# Antibody Fv design against a Bacillales DUF7674 protein

The starting design is an antibody Fv that sits on a mostly helical patch of a DUF7674 family protein from Bacillales. All structures and binding effects described here come from computational prediction, with no laboratory measurement behind them.

Target: MIQKHEVIDLFLSACPSYKERWLHFVSETYDDSEEHLPYIDVSDFAQHVDELYQQQKLTEFPMIFEVLEMLHINGDDYVKELTTIGFLESLQVVKFQAQLNI

Starting design: VH: QVQLQQSGTELKKPGASVKISCKATGYTSNVYTMEWIKQRPGHGLEWIGEIEPLLRIINYNENFKGKATFTANTSSNTVYMQLSSLTSEDSAVYYCARLPLSTLPRYWGQGTLVTVSA VL: DIVMTQSQKFMSTSVGDRVSVTCKASQNVSLFLAWYQEKPGQSPKTLIYSVNKRQSGVPDRFTGSASGTDFTLTITNVQSEDLAEYFCQQDYDPPYTFGGGTKLEIK

The predicted pose of the binder on its target:
């Protein structure tokens, strides 16, 4: 079963354009000794995905959706929740904010 | 504790093929990219390409397309590289290396010597 | 392809010295620069990743730095066990190319 520490690696594999953002995000968000918070990490990835959509850069989307399906089917209970609540809620918040901007 | 064990030395004739294995042990994660690197004396290191076995993502260096082919057996945690149509220029040490994507340090196998001679 | 150039093929130093190994990228590679050490008869080991992050177990006398596309591995208080070849690599844009290497000899 896929565990929480494997999730962001799957997204990085599926979405190479996230690699540079990931390095900056980690350096700005965590000290070297801090344990990662998977919901915060996945929220940052969701923001990157939304930016790709806004720019109509969709070539990575098929593999991203394959990862989402894999996490939902083969993830442990934590990962299944992380996929649905963590990732999808983060997208809904970003879409809601974009729709409210005038 | 991470270990990459490669198959042993290969002696081949021109025109043959060879298949090198790389088995990973001691990892806590099943998500990784396995890379292959060629080292010839006096020619430095060349990146051959990479495979992510779980998602079946494969990228080849253009210079090795048609020469190298990657496969994997996820149940045995083993990846393979096949080199076809061997020439003397394929004589080298070949390394596998494993990249855990979010943390970025590479772990290297011990190397596999391939010698191609008539 | 991004070309990684290590202009010094050989360097000689003494125990206790400070030495700098340089690497130049032909274009921007962001933070995607690593340094490897290859001791005689051994496979390469990672020293530095992401320009300046030290791999676990690497002594703090090894440091990495950058200025634009010029990258430097600095070894302070050189020890006899630092006899090795040092390679840079970019993993910004495939193919993930290596520098030609710098052989460090200890007097």

Numbering runs sequentially along each chain. Heavy-chain L54 and L55 in CDR-H2 lie against target M70, with the latter also reaching target L10, S13 and V67. Heavy-chain CDR-H1 meets target H5, E6, D9 and L10. In CDR-H3, heavy-chain L101 rests on target L12 and S13, and heavy-chain S102 hydrogen-bonds to target D9 and W22. The light chain covers target K19, E20, L23 and H24 and forms a salt bridge to target D32.

Each round edits the current lead, initially this design, and is compared with it.

## Round 1: heavy-chain E52Q

Heavy-chain E52Q gives a predicted gain and becomes the current lead. This CDR-H2 glutamate only grazes target S13, and the glutamine grazes target L10 as well. A few contacts disappear elsewhere, including the heavy-chain N30 hydrogen bond to target E6, so contacts do not explain the gain. Removing a negative charge may suit a surface that carries target E6 and D9.

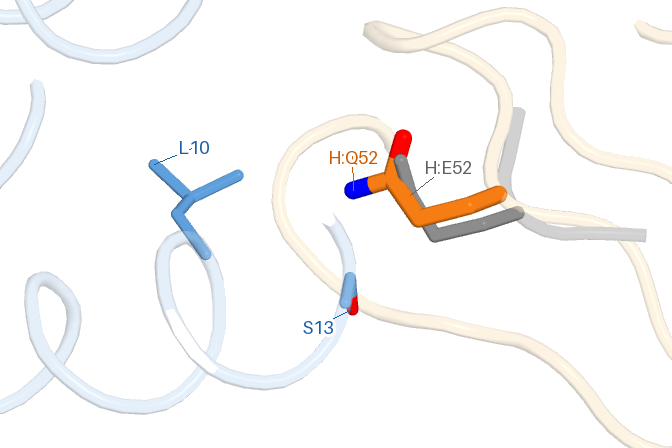
Heavy-chain E52Q near target L10 and S13, with the old side chain gray, the new one orange and target residues blue. Dashes in these pictures mark polar contacts in a single prediction; the text follows the consensus of the predictions, so the two can differ.

## Round 2: light-chain S30D

Light-chain S30D leaves predicted binding about level and is not kept. The CDR-L1 serine hydrogen-bonds to target E20. Aspartate bonds to target H24 instead but puts a negative charge beside that glutamate, and the two effects may cancel.

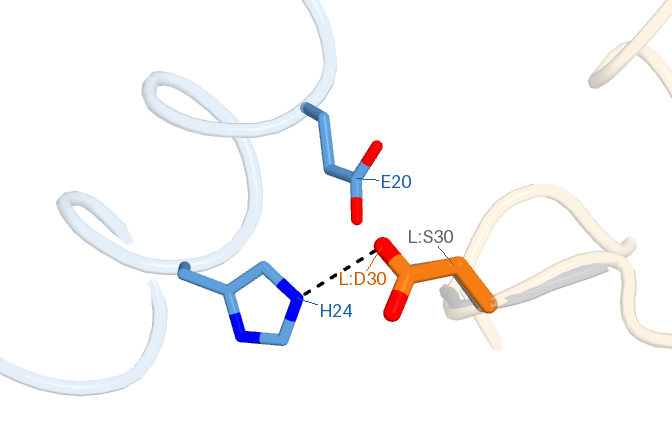
Light-chain S30D with target E20 and H24.

## Round 3: heavy-chain L55F and T103Y

Heavy-chain L55F and T103Y together bring a large predicted loss and are dropped. The phenylalanine stays on target M63, V67 and M70 but trades target S13 and A14 for L10 and E66. In CDR-H3, the tyrosine keeps the threonine's contact with target H36 and adds target W22. Either ring could be too bulky for its site.

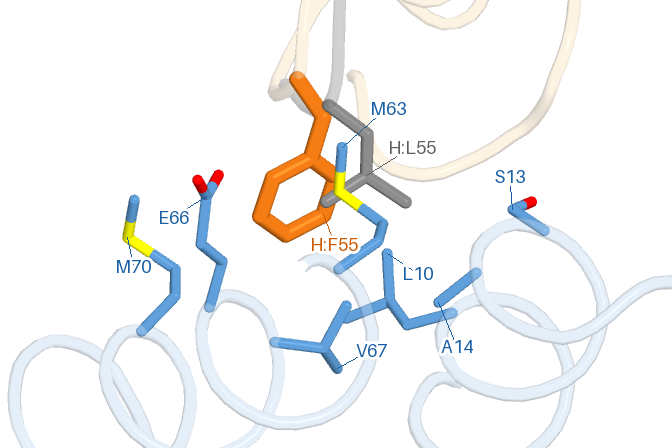
Heavy-chain L55F among target L10, S13, A14, M63, E66, V67 and M70.

## Round 4: heavy-chain L55M and L104I

With heavy-chain L55M and L104I, the predicted loss is large, and the current lead stands. Methionine keeps all the leucine's partners and adds target L10, while the CDR-H3 isoleucine lets go of target H5. These small changes hardly account for the outcome, though a flexible methionine may fit less snugly than branched leucine.

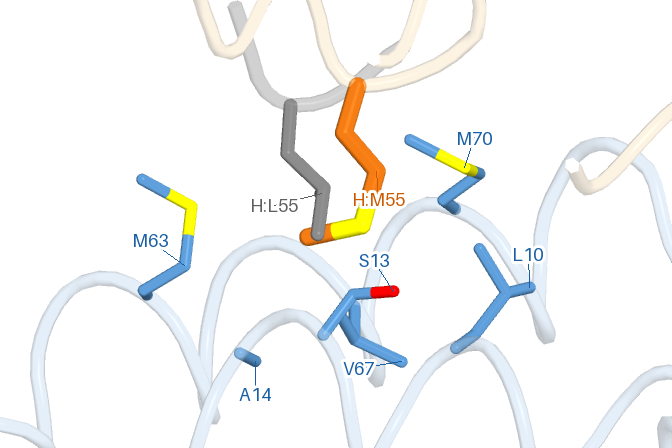
Heavy-chain L55M among target L10, S13, A14, M63, V67 and M70.

## Round 5: heavy-chain R56W and S102Y, light-chain K53R

Heavy-chain R56W and S102Y with light-chain K53R produce a predicted loss, so none is kept. The CDR-H2 tryptophan gives up a salt bridge to target E66 and finds no stable partner. The tyrosine lies against target I8, D9, W22 and H36 and keeps the backbone hydrogen bond to target D9, but loses the serine's side-chain bond. The CDR-L2 arginine preserves the bridge to target D32, leaving the two lost polar interactions as the likelier causes.

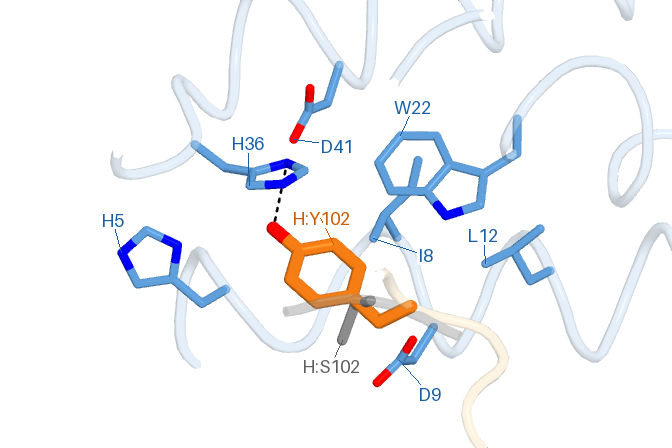
Heavy-chain S102Y with target residues including I8, D9, W22 and H36.

## Round 6: heavy-chain P100S and L104D, light-chain F32Y

Heavy-chain P100S and L104D plus light-chain F32Y make little predicted difference and are set aside. The serine gains a hydrogen bond to target D9, but the aspartate leaves target H5 and brings like charge close to D9. The CDR-L1 tyrosine stays on target K19 and L23, exchanging contact with target E20 for a bond to the K19 backbone. The new bonds may be offset by repulsion and by the loss of the light-chain S30 bond to target E20.

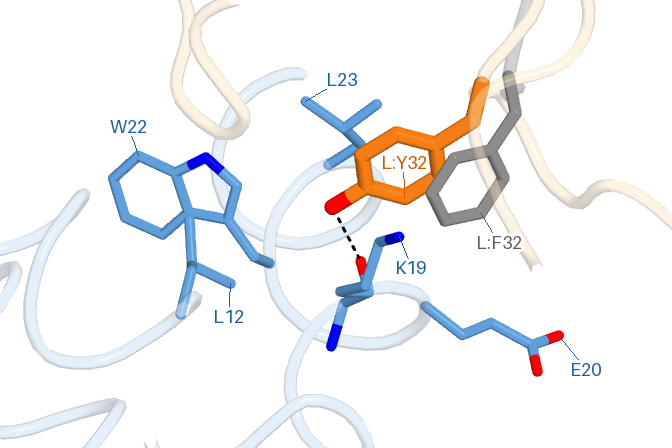
Light-chain F32Y with target L12, K19, E20, W22 and L23.

## Round 7: heavy-chain T33V, P100I and L104Q

Heavy-chain T33V, P100I and L104Q yield a predicted gain, and all three enter the current lead. The CDR-H1 valine cannot make the threonine's hydrogen bond to target S13, the isoleucine merely brushes target D9 as proline does, and the glutamine leaves target H5.

Elsewhere, heavy-chain N30 regains its bond to target E6 and heavy-chain V31 returns to target D9, while light-chain K53 loses its bridge to target D32. The benefit may come from how the loops settle, and no single edit can take the credit.

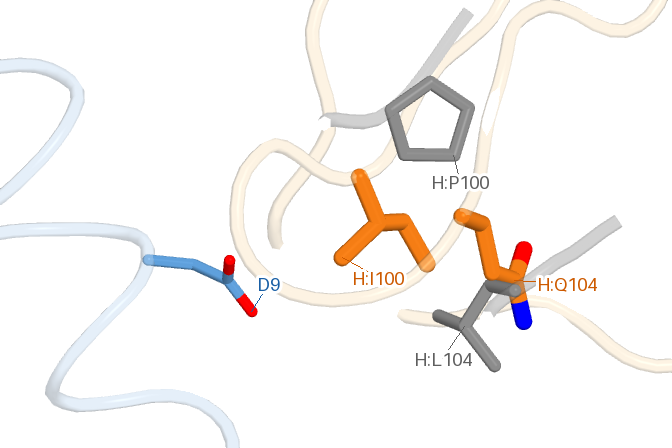
Heavy-chain L104Q and P100I with target D9, the old binder overlaid on the new pose.

## Round 8: heavy-chain L55G and I57A, light-chain Y92M

Heavy-chain L55G and I57A, combined with light-chain Y92M, cause a large predicted loss and are discarded. Glycine gives up target L10, V67 and M70, and alanine gives up target S13 and M63. The CDR-L3 methionine also loses the tyrosine's hydrogen bond to target E20. Uncovering so much hydrophobic surface under CDR-H2 is a plausible main cause.

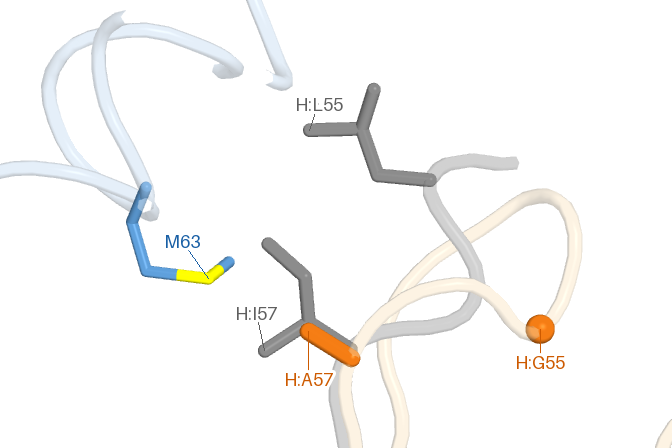
Heavy-chain L55G and I57A with target M63, the old binder overlaid on the new pose.

## Round 9: light-chain Y96F

Predicted binding after light-chain Y96F is essentially unchanged, and the tyrosine stays. Both rings make only glancing contact with target K19 from CDR-L3, which suggests that the hydroxyl contributes little in this design.

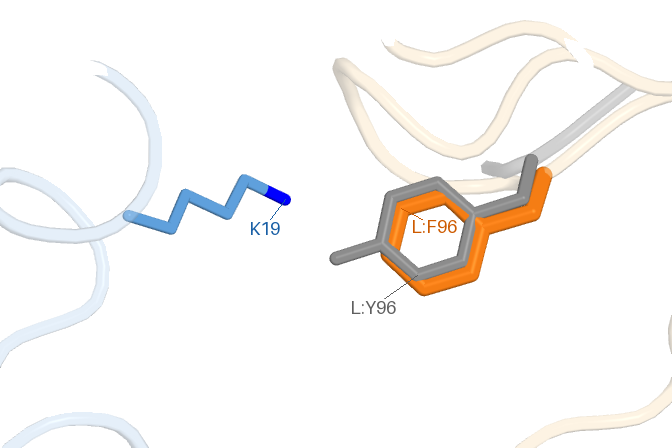
Light-chain Y96F beside target K19.

## Round 10: heavy-chain S102F, light-chain F32L

Pairing heavy-chain S102F with light-chain F32L leads to a large predicted loss, and neither is carried forward. The new phenylalanine lies on target L12 and K19, without the serine's hydrogen bonds to target D9 or its contact with target W22. The smaller leucine keeps target K19 but no longer covers E20 and L23. Neighboring CDR-H3 contacts also change, suggesting that the loop moves to accommodate the ring.

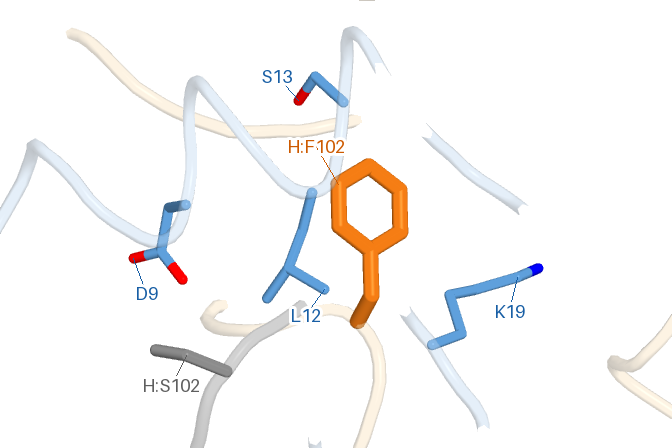
Heavy-chain S102F with target D9, L12, S13 and K19, the old binder overlaid on the new pose.

## Round 11: heavy-chain L55V and S102F, light-chain F32Y

Heavy-chain L55V and S102F with light-chain F32Y result in a large predicted loss, leaving the current lead in place. The shorter valine holds only target M70. The phenylalanine touches target L12 and keeps the backbone bond to target D9, but not the side-chain bond, and the whole pose shifts. The tyrosine makes the same contacts as in round 6, where predicted binding holds steady, so suspicion falls on the heavy-chain edits.

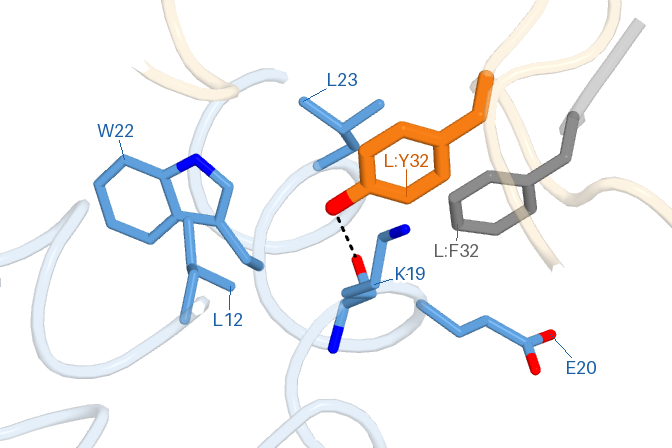
Light-chain F32Y alongside target L12, K19, E20, W22 and L23.

## Round 12: heavy-chain N30Y, light-chain L31V

The outcome of heavy-chain N30Y and light-chain L31V is a predicted loss, and both are dropped. The CDR-H1 tyrosine only skims target E6, without the backbone hydrogen bond seen with asparagine. In CDR-L1, leucine lightly touches target L23 and H24, whereas valine reaches only L23. Looser contact at both ends of the site may add up.

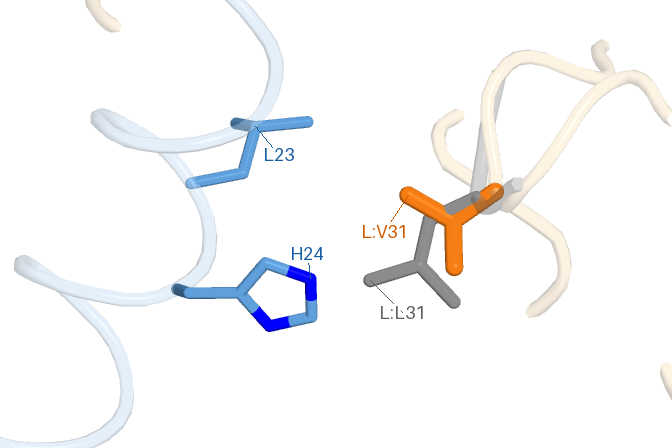
Light-chain L31V near target L23 and H24.

## Round 13: heavy-chain I57L

Heavy-chain I57L is predicted to be roughly neutral and is not adopted. Both isomers rest on target S13 and M63, so the exact branching seems unimportant here.

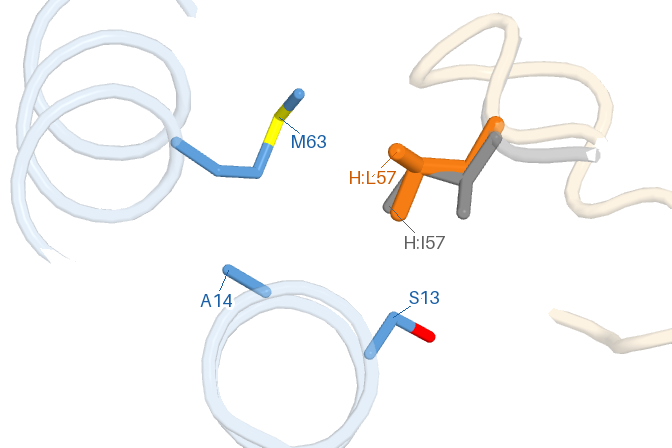
Heavy-chain I57L with target S13, A14 and M63.

## Round 14: heavy-chain L54N

Heavy-chain L54N gives no clear predicted gain or loss, and the leucine remains. Asparagine has only faint contact with target L10 and M70, where leucine sits against M70. Heavy-chain L55 picks up target S13, A14 and M63 as heavy-chain I57 withdraws, so the loop may compensate by repacking.

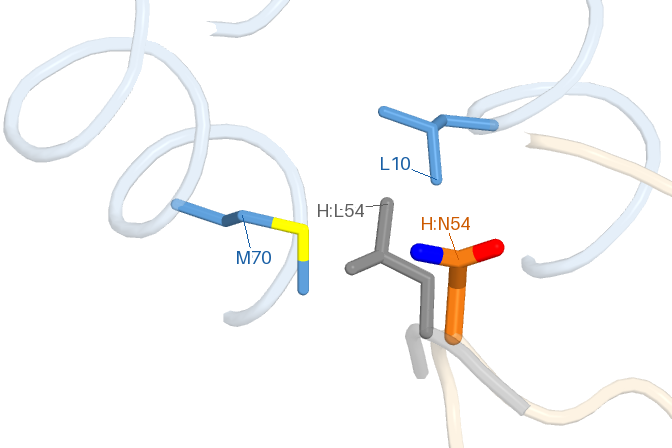
Heavy-chain L54N near target L10 and M70.

## Round 15: heavy-chain L55F, light-chain F32I

Heavy-chain L55F and light-chain F32I incur a large predicted loss and are not kept. The new ring adds target S13 and M63 to the leucine's partners, while the isoleucine retains target K19 and L23 but loses E20. New light-chain salt bridges form, but heavy-chain N30 and V31 both leave target E6. As in round 3, an oversized ring may disturb the fit, though it is never tested alone.

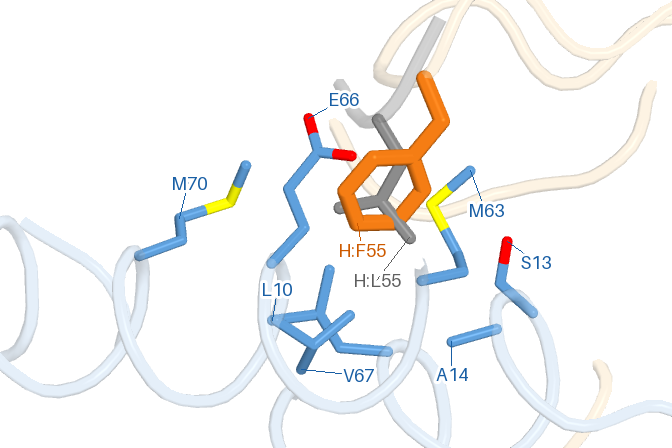
Heavy-chain L55F surrounded by target L10, S13, A14, M63, E66, V67 and M70.

## Round 16: heavy-chain P105L, light-chain Y92R

Heavy-chain P105L and light-chain Y92R deliver a predicted gain and join the current lead. Arginine replaces the tyrosine's hydrogen bond to target E20 with a salt bridge. The CDR-H3 position has no lasting target contact with either residue, but removing proline may let the loop adjust, since heavy-chain L101 gains a backbone bond to target D9. Either edit or both could be responsible.

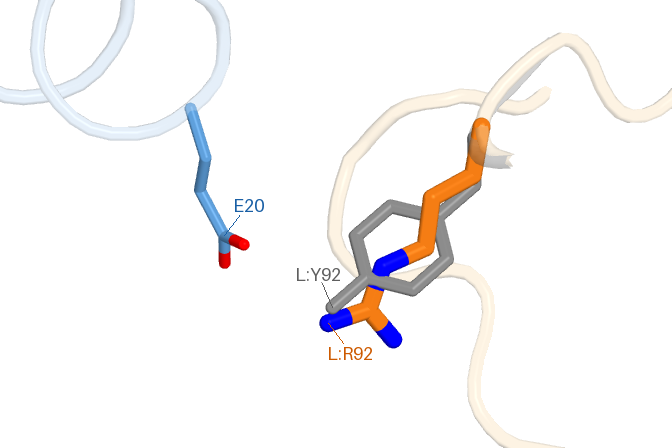
Light-chain Y92R with target E20.

## The final design

The round 16 design is the best overall, with a confidently modelled interface and a large predicted gain over the start. It carries heavy-chain T33V, E52Q, P100I, L104Q and P105L, and light-chain Y92R.

Final design: VH: QVQLQQSGTELKKPGASVKISCKATGYTSNVYVMEWIKQRPGHGLEWIGEIQPLLRIINYNENFKGKATFTANTSSNTVYMQLSSLTSEDSAVYYCARLILSTQLRYWGQGTLVTVSA VL: DIVMTQSQKFMSTSVGDRVSVTCKASQNVSLFLAWYQEKPGQSPKTLIYSVNKRQSGVPDRFTGSASGTDFTLTITNVQSEDLAEYFCQQDRDPPYTFGGGTKLEIK

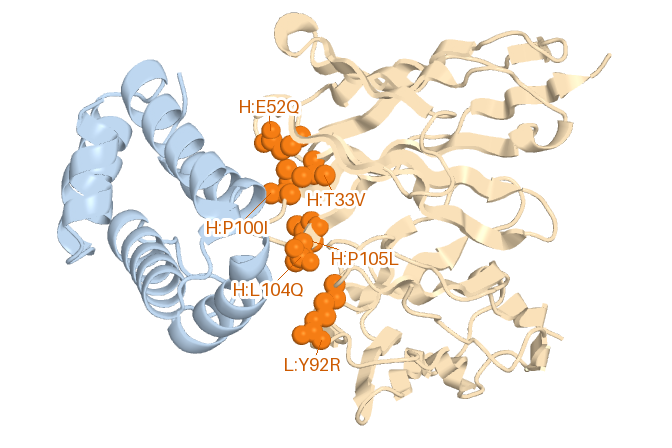
The final complex, with the target pale blue, the binder pale orange and side chains that differ from the start as orange spheres.

## What this target wants from a binder

The predictions favor aliphatic cover over target L10, M63, V67 and M70, centered on heavy-chain L55. Every design that replaces this leucine shows a large predicted loss, although each carries other edits too. Its neighbors are more forgiving: heavy-chain position 57 accepts isoleucine or leucine, and position 54 tolerates asparagine.

At target D9 and W22, they favor small, hydrogen-bonding heavy-chain S102, with heavy-chain L101 covering target L12 and S13. Nearby, neutral glutamine is preferred to glutamate at heavy-chain position 52, and heavy-chain CDR-H1 supplies hydrogen bonds to target H5 and E6.

Over target K19, E20 and L23, the predictions lean toward an aromatic ring at light-chain position 32 and a positive charge at light-chain position 92, both on evidence from combined edits.

They argue against resizing heavy-chain L55, placing a ring at heavy-chain position 102 or making light-chain F32 aliphatic. Added acids near target D9 or E20 show no predicted benefit, and a bulkier side chain that touches more of the target need not improve predicted binding.